# Nanobody variants against a yeast glutaredoxin domain

The target was a glutaredoxin domain-containing protein from Saccharomycetales, and the binder was a 120-residue nanobody (VHH). All structures and binding effects were computed rather than measured, and may be mistaken.

Target sequence: MASVTYLKKAQAYIDNNQYFAISKSWCPDCHYLVAILKKYGVLNKFEILELDKLKDQKEAFELEKAFTQLSGRKWVPTIWANGKYFGTEQDLKKYESLDQTEEIFKKNGLL

Starting design: EVQLVESGGGVVQPGGSLRLSCAASGFTFSSHTLYWYRQAAGIERELIAAINSFGYAGYVDSVKGRFTISRDNSENTMYLQMNSLRAEDTGLYYCATIDSRSSRPVIEYWGQGTLVTVSS

Predicted starting complex, target first:
């Protein structure tokens, strides 16, 4: 269970960044996310927090618990758009296979 | 039923190369993320590389640029090409995977390990 302090901090990341994701620098699924964002020219619109690269790893652990509570799943990458849960790289894989990614990015203001 | 069997370990001089293999059975290999971990004496196992079902790879900083993870789904085998080996790379190397149906990114299955010794 995440503390109120870290829930507020996690929510602030989500609220203060129109397009936000949590990540880990070694994670191949996170590399897929970056590749898709580059493909559509929107990587520069994202704030991506690499949890494993934070200086305070005790804080990173507490933040990850908070993000998990907010999304309902412990997973990287997890993506929020416009203050709301958007999905993970699994959703992007689905959109790519159905040629829906551009449409979905437009609906969310990314394109 | 899930089996992961590592091979290819051995003794090598610093600067040398080895290629490790992980033969897998008992699950749908092509749909799983696969991991290499290593364990030096007196230290906890550490993640070193991972490869997802789409072939995207990730590495920890200590091996980035020297090690390459790959997979062959037709042979149900994952590989680790290790170049420019250093004494600190000495250890027992494990392949690992998670249950793809789990909502938790927790390693559930481990191989027995293959030993890599880097010594002059």
């Amino acid at each position: 269970m995440a503390s109120v302090t870290y829930l507020k901090k996690a929510q602030a990341y989500i609220d203060n960044n129109q397009y936000f994701a949590i990540s880990k620098s070694w994670c191949p699924d996170c590399h897929y996310l970056v590749a898709i964002l580059k493909k559509y020219g929107v990587l520069n619109k994202f704030e991506i927090l690499e949890l494993d690269k934070l200086k305070d790893q005790k804080e990173a652990f507490e933040l990850e618990k908070a993000f998990t509570q907010l999304s309902g799943r412990k997973w990287v990458p997890t993506i929020w758009a416009n203050g709301k849960y958007f999905g993970t790289e699994q959703d992007l894989k689905k959109y790519e296979s159905l040629d829906q990614t551009e449409e979905i990015f437009k609906k969310n203001g990314l394109l | 039923e899930v089996q992961l069997v590592e091979s290819g370990g051995g003794v090598v001089q610093p600067g040398g190369s080895l290629r490790l293999s992980c033969a897998a059975s008992g699950f749908t290999f092509s749909s799983h993320t696969l991991y290499w971990y290593r364990q030096a004496a007196g230290i906890e196992r550490e993640l070193i590389a991972a490869i997802n079902s789409f072939g995207y790879a990730g590495y920890v900083d200590s091996v980035k640029g020297r090690f390459t993870i790959s997979r062959d789904n037709s042979e149900n085998t994952m590989y680790l090409q290790m170049n420019s080996l250093r004494a600190e790379d000495t250890g027992l190397y494990y392949c690992a995977t998670i249950d793809s149906r789990s909502s938790r990114p927790v390693i559930e299955y481990w191989g027995q390990g293959t030993l890599v010794t880097v010594s002059s």

Residues are numbered sequentially along each chain, without an antibody numbering scheme.

The starting design sat on the target mainly through CDR2. Binder Ala50, Asn52 and Tyr56 gathered around target Pro28, with Tyr56 extending along the helix to His31, Tyr32 and Ala35. Binder Asn52 hydrogen-bonded to target Asp29, the backbone of binder Ala57 bonded to target His31, and binder Phe54 rested against target Tyr32 and Lys93. From the framework, Leu47 lay against target Trp26 and Asp61 formed a salt bridge with target Lys53. This design was the first incumbent, the best so far against which a candidate was compared.

## 1. Y56I

The mutation put isoleucine in place of CDR2 Tyr56, which lay across target Pro28, His31, Tyr32 and Ala35. Taken on its own, Y56I appeared to strongly disfavor predicted binding, and the incumbent stayed. The candidate could not be placed reliably on the target. A shorter, branched side chain probably could not cover this helical surface as the flat ring had.

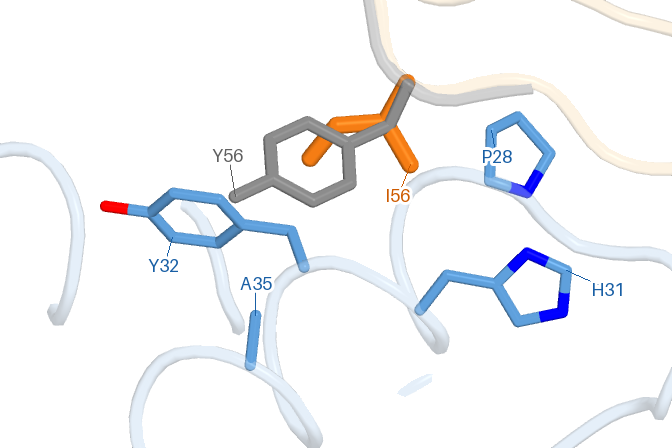
Y56I laid onto the earlier pose, with the old side chain gray, the new one orange, and target Pro28, His31, Tyr32 and Ala35 blue. These views use one predicted model apiece and draw its polar contacts as dashes; the text counts only contacts that most of the models share.

## 2. F54L and R104Y

In CDR2, Phe54 touched target Tyr32 and Lys93, while Arg104 in CDR3 had no consistent partner. With F54L and R104Y in place, binding was expected to increase, and this candidate became the incumbent.

Leu54 kept the same neighbors. Tyr104 settled against target Lys74, and binder Pro105 gained contact with target Trp75. Exchanging a positive charge for a ring may have suited a target loop carrying Arg73 and Lys74, although this comparison did not separate the two mutations.

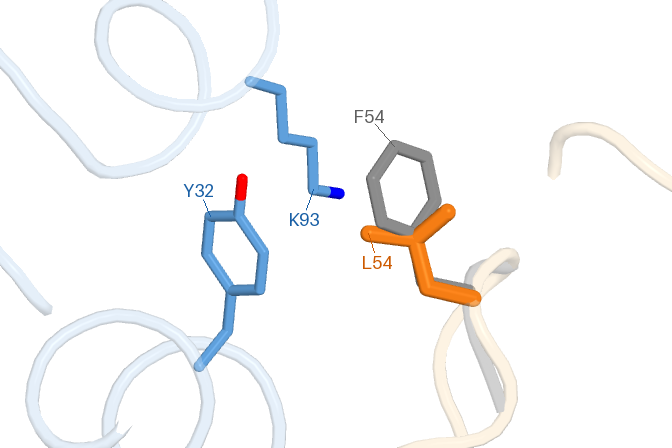
F54L beside target Tyr32 and Lys93.

## 3. Y56R

Arginine replaced binder Tyr56, still seated on target Pro28, His31, Tyr32 and Ala35. According to the prediction, Y56R made the binder far worse at holding the target, so tyrosine was retained. No dependable binding arrangement emerged. With both a branched hydrocarbon and a flexible cation faring poorly, the patch seemed to prefer an aromatic ring.

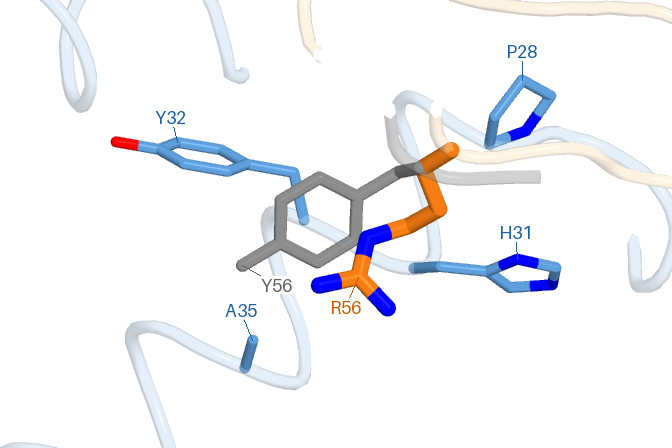
Y56R with target Pro28, His31, Tyr32 and Ala35.

## 4. A57V and S102K

CDR2 Ala57 hydrogen-bonded through its backbone to target His31, and CDR3 Ser102 made no lasting contact. Taken as a pair, A57V and S102K appeared to favor binding in the model, and both were carried forward.

Val57 preserved the backbone bond, while Lys102 only grazed target Arg73. These contacts did not explain the gain, and neither mutation could be credited alone.

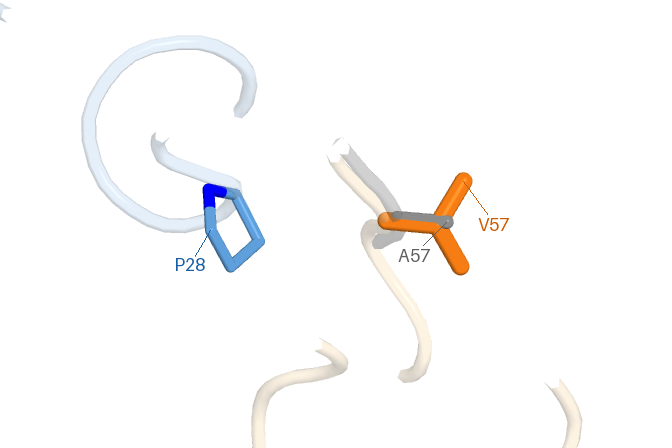
A57V near target Pro28.

## 5. A50M and S53W

Both mutations enlarged CDR2 residues: Ala50, which sat against target Pro28, and Ser53, which brushed target Lys93. For this variant, binding was expected to fall sharply relative to the incumbent, and the pair was dropped. The model gave no trustworthy placement. Crowding at the target surface was plausible, but either mutation could have caused it.

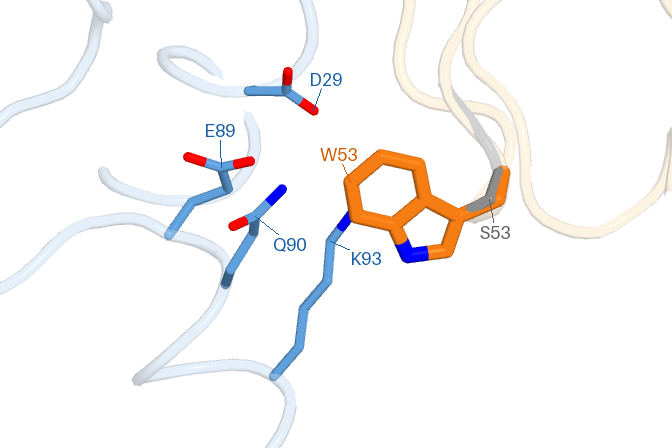
S53W superimposed on the earlier pose, with target Asp29, Glu89, Gln90 and Lys93.

## 6. P105L

Leucine replaced CDR3 Pro105, which leaned on target Trp75. The prediction was that P105L left the binder much less able to hold the target, and it was not kept.

Leu105 still reached Trp75, but the binder shifted and its Tyr104 lost contact with target Lys74. The larger hydrophobic side chain may have been accommodated at its neighbor's expense.

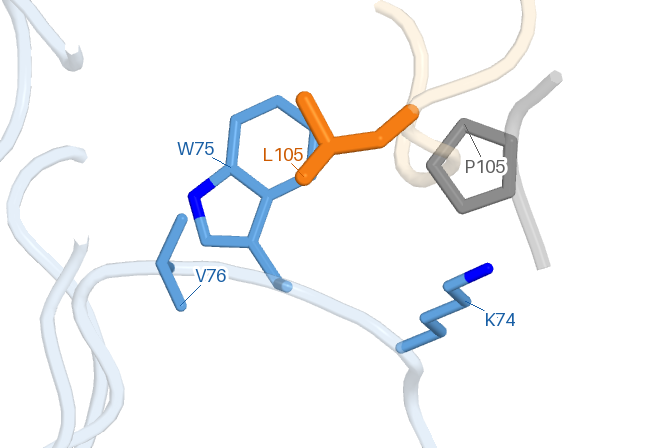
P105L with target Lys74, Trp75 and Val76.

## 7. I51L

CDR2 Ile51, in only marginal contact with target Pro28, was changed to its isomer leucine. By itself, I51L appeared to weigh heavily against predicted binding, and the incumbent stood.

No reliable complex was obtained, a loss that so faint a contact did not explain. The branching of isoleucine may have helped position the flanking binder residues Ala50 and Asn52.

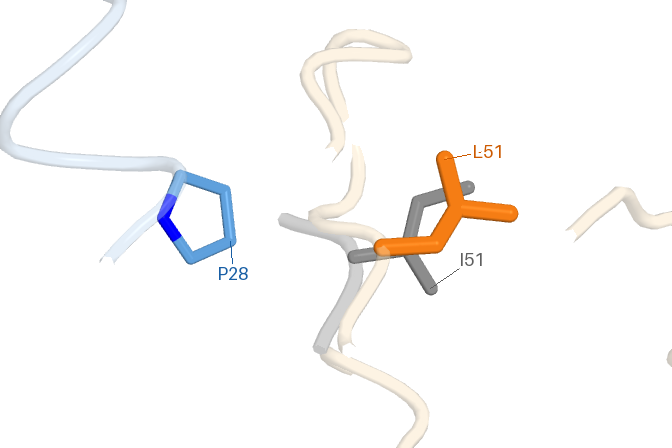
I51L near target Pro28.

## 8. Y104L

This candidate placed leucine at CDR3 Tyr104, which rested on target Lys74. Once Y104L was included, binding was expected to decrease relative to the incumbent, so tyrosine remained. Leu104 found no stable partner on the target. Hydrophobicity alone was apparently insufficient without the reach or shape of tyrosine.

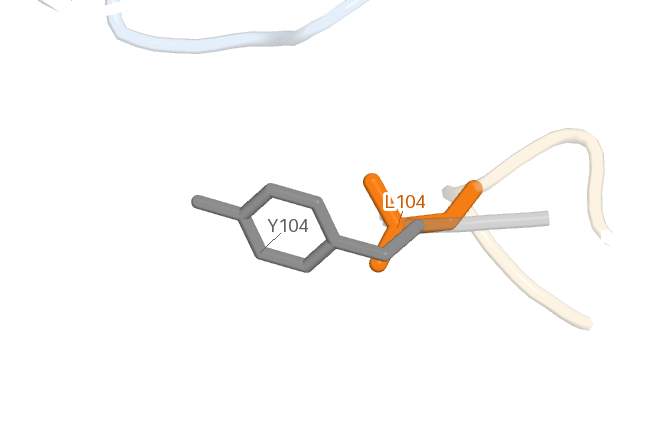
Y104L with the old binder laid onto the new pose and no target residue close enough to draw.

## 9. P105D

Aspartate replaced binder Pro105, the CDR3 residue lying against target Trp75. According to the prediction, P105D made the binder far better at holding the target, and the candidate became the incumbent.

Asp105 lay alongside target Lys74 and formed a salt bridge with it. Binder Tyr104 gained packing and a hydrogen bond with target Lys24, and the backbone of binder Ser100 bonded to target Gln90. A short acidic side chain probably complemented the basic target loop and helped the surrounding CDR3 settle. The result also suggested that leucine's poor showing here was not simply due to losing proline's rigidity.

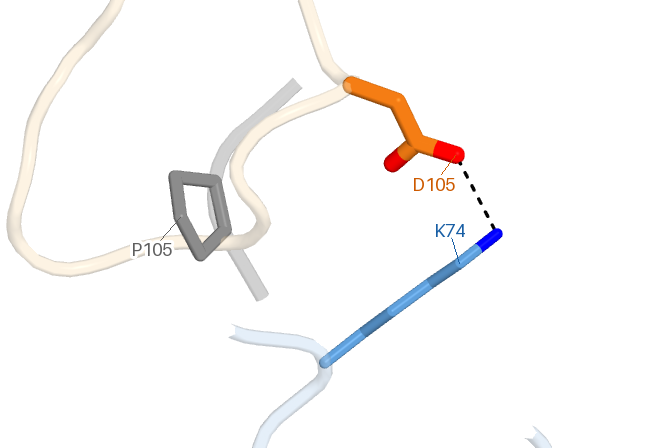
P105D beside target Lys74, with the old binder laid onto the new pose.

## 10. A50Y and S100D

CDR2 Ala50 contacted target Pro28, while CDR3 Ser100 made backbone hydrogen bonds to target Arg73 and Gln90. Taken together, A50Y and S100D appeared to strongly disfavor computed binding, and neither was adopted.

The candidate had no convincing bound position. Tyrosine may have been too large for the space beside Pro28, though this pair alone could not exclude an effect of the added charge.

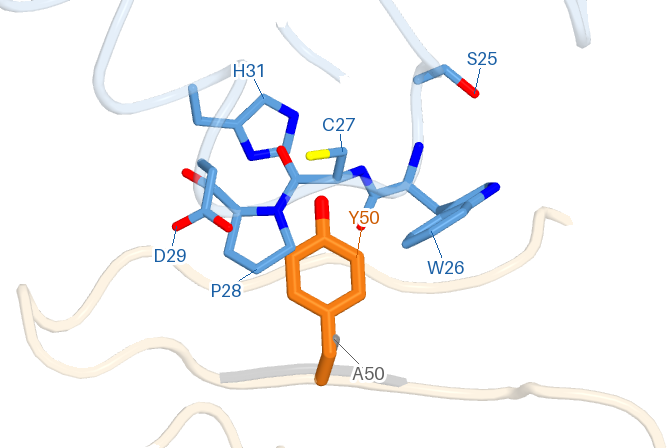
A50Y laid onto the earlier pose, with target Ser25, Trp26, Cys27, Pro28, Asp29 and His31.

## 11. K102R

CDR3 Lys102, whose backbone now bonded to target Arg73, became arginine. With K102R, binding was expected to stay about level with the incumbent, which was retained.

The bond to Arg73 persisted, as suited an interaction made by the main chain. Binder Ser103 gained a hydrogen bond to the backbone of target Lys74, while binder Ser100 lost its bond to target Gln90 and Tyr104 its backbone pairing with Lys74. These changes may have roughly offset one another.

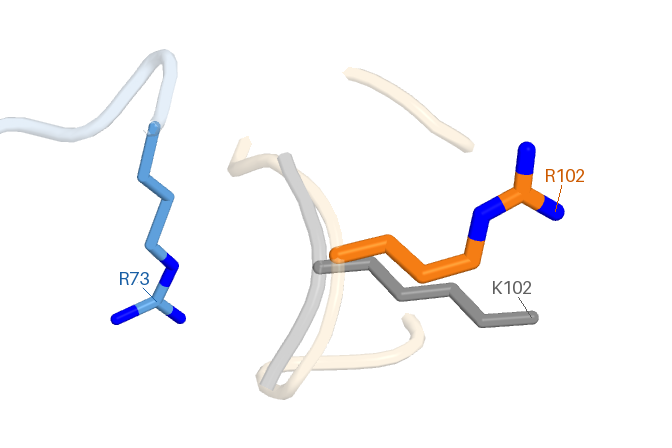
K102R beside target Arg73.

## 12. S103W

Tryptophan replaced CDR3 Ser103, which lightly touched target Lys74 and Trp75. In the prediction, S103W greatly weakened the binder's hold, and serine was kept.

Trp103 pressed against target Thr68, Arg73 and Lys74, so added contact did not translate into a better design. The bulky indole may have strained the fit between the two loops, although the contacts themselves did not show a cause.

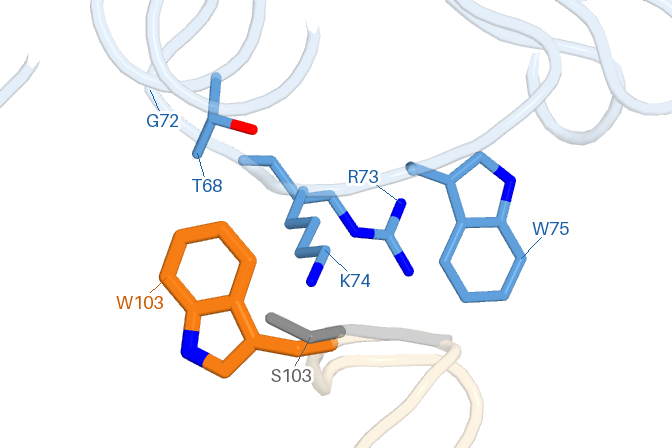
S103W with target Thr68, Gly72, Arg73, Lys74 and Trp75.

## 13. G58S and Y104F

CDR2 Gly58 skimmed target Trp26, Pro28 and His31. CDR3 Tyr104 was by now nestled among target Lys24, Trp26, Glu64, Lys74, Trp75 and Val76, hydrogen-bonding to Lys24 and Glu64 and pairing backbones with Lys74. In combination, G58S and Y104F appeared highly unfavorable for predicted binding, and the incumbent was unchanged.

The binder's placement became uncertain. Phenylalanine lacked the hydroxyl needed for the side-chain hydrogen bonds, and serine added bulk where glycine may have allowed a close approach. Either or both could have been responsible.

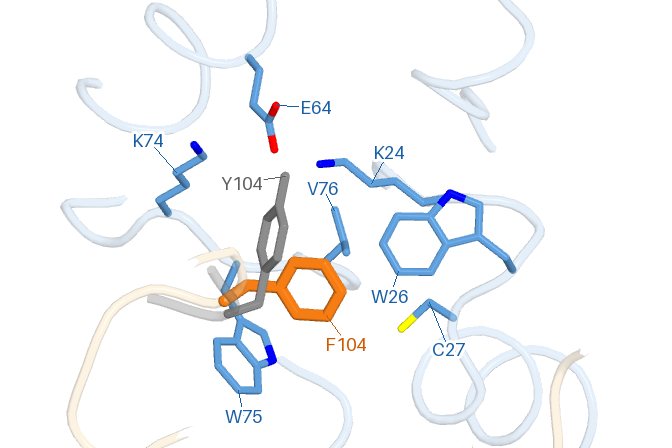
Y104F with target Lys24, Trp26, Cys27, Glu64, Lys74, Trp75 and Val76.

## 14. N52K and G58M

Within CDR2, Asn52 touched target Pro28 and hydrogen-bonded to Asp29, while Gly58 lay just within reach of target Trp26, Pro28 and His31. Once N52K and G58M were introduced, binding was expected to drop far below that of the incumbent, and both were set aside.

No credible bound structure resulted. Lysine could in principle have paired with Asp29, but either long side chain may have overfilled the space around Pro28.

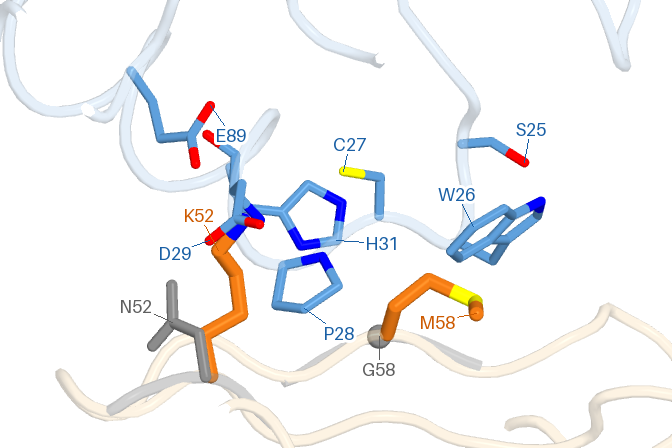
N52K and G58M laid onto the earlier pose, with target Ser25, Trp26, Cys27, Pro28, Asp29, His31 and Glu89.

## 15. S103E

Glutamate replaced binder Ser103 at the fringe of target Lys74 and Trp75. According to the prediction, S103E made the binder neither clearly better nor worse at holding the target, and it was not carried forward. Glu103 lay against Lys74 without a salt bridge, suggesting that an acid near this loop needed the proper geometry to help.

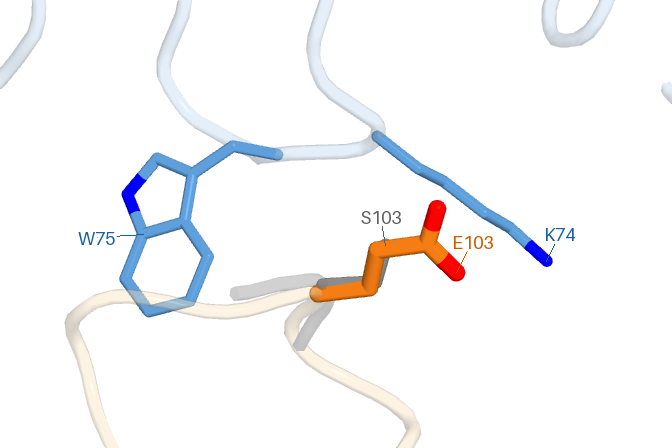
S103E beside target Lys74 and Trp75.

## 16. S100N

Asparagine replaced CDR3 Ser100, whose backbone bonded to target Arg73 and Gln90. Taken alone, S100N appeared neutral for predicted binding, and the incumbent remained. Asn100 kept the same bonds, presumably because they depended little on the side chain.

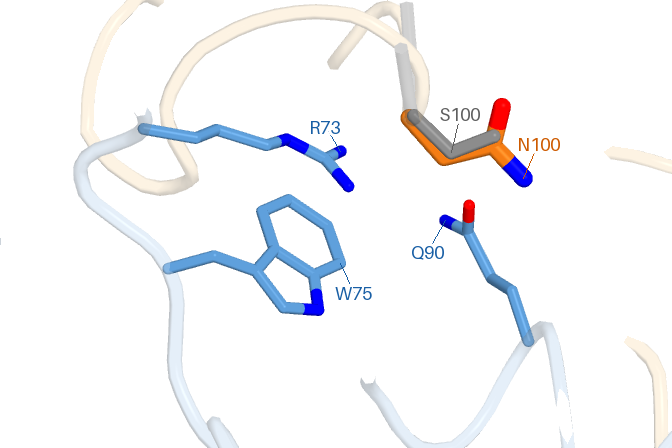
S100N with target Arg73, Trp75 and Gln90.

## 17. S100D

Binder Ser100, with its backbone bonds to target Arg73 and Gln90, was changed to aspartate. For the S100D variant, binding was expected to roughly match the incumbent, so serine stayed.

Asp100 retained those bonds and added contact with target Trp75, to no evident benefit. Its tolerance here pointed to A50Y as the likely source of the loss in candidate 10.

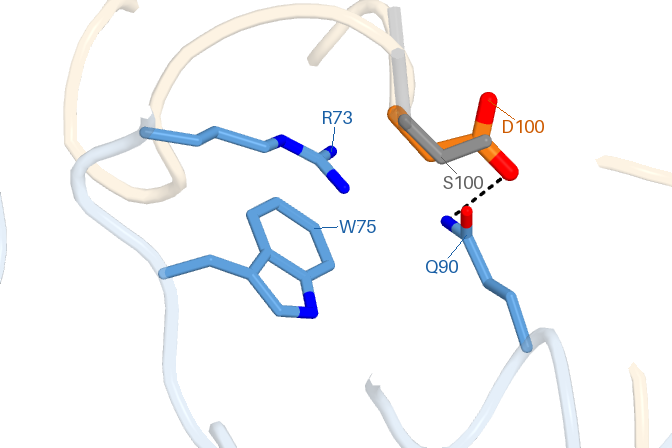
S100D with target Arg73, Trp75 and Gln90.

## The final design

Candidate 9 was the best design overall. It carried F54L, A57V, S102K, R104Y and P105D, ranked far above the start, and had a confidently predicted interface. Alongside the CDR2 and CDR3 contacts already described, binder Val60 lay against target Trp26 and binder Ile98 against target Trp75.

Final sequence: EVQLVESGGGVVQPGGSLRLSCAASGFTFSSHTLYWYRQAAGIERELIAAINSLGYVGYVDSVKGRFTISRDNSENTMYLQMNSLRAEDTGLYYCATIDSRKSYDVIEYWGQGTLVTVSS

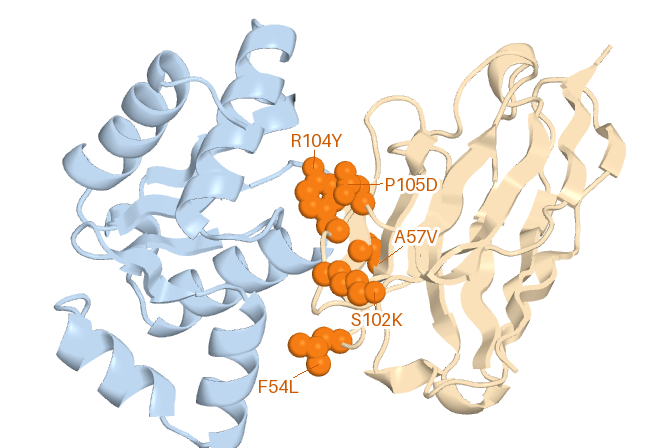
The final complex, with the target pale blue, the binder pale orange, and side chains that differ from the start as orange spheres.

## What the predictions favored

On the target helix around Pro28, the predictions favored a closely fitted CDR2, with aromatic Tyr56, small Ala50 and beta-branched Ile51. Hydrogen-bonding Asn52 and compact Ser53 and Gly58 also seemed worth preserving, though they were changed only in pairs. In the framework, hydrophobic Leu47 and Val60 covered target Trp26, and acidic Asp61 paired with target Lys53.

At the target loop around Lys74, the predictions favored tyrosine at binder position 104, offering a ring for packing and a hydroxyl for target Lys24 and Glu64, followed by aspartate at 105 for the salt bridge. Binder positions 100 and 102 bonded through their backbones and tolerated the polar replacements tried.

The changes to avoid, as predicted, were removing either interface tyrosine, adding bulk to CDR2 near target Pro28, and placing large hydrophobic side chains at binder positions 103 or 105.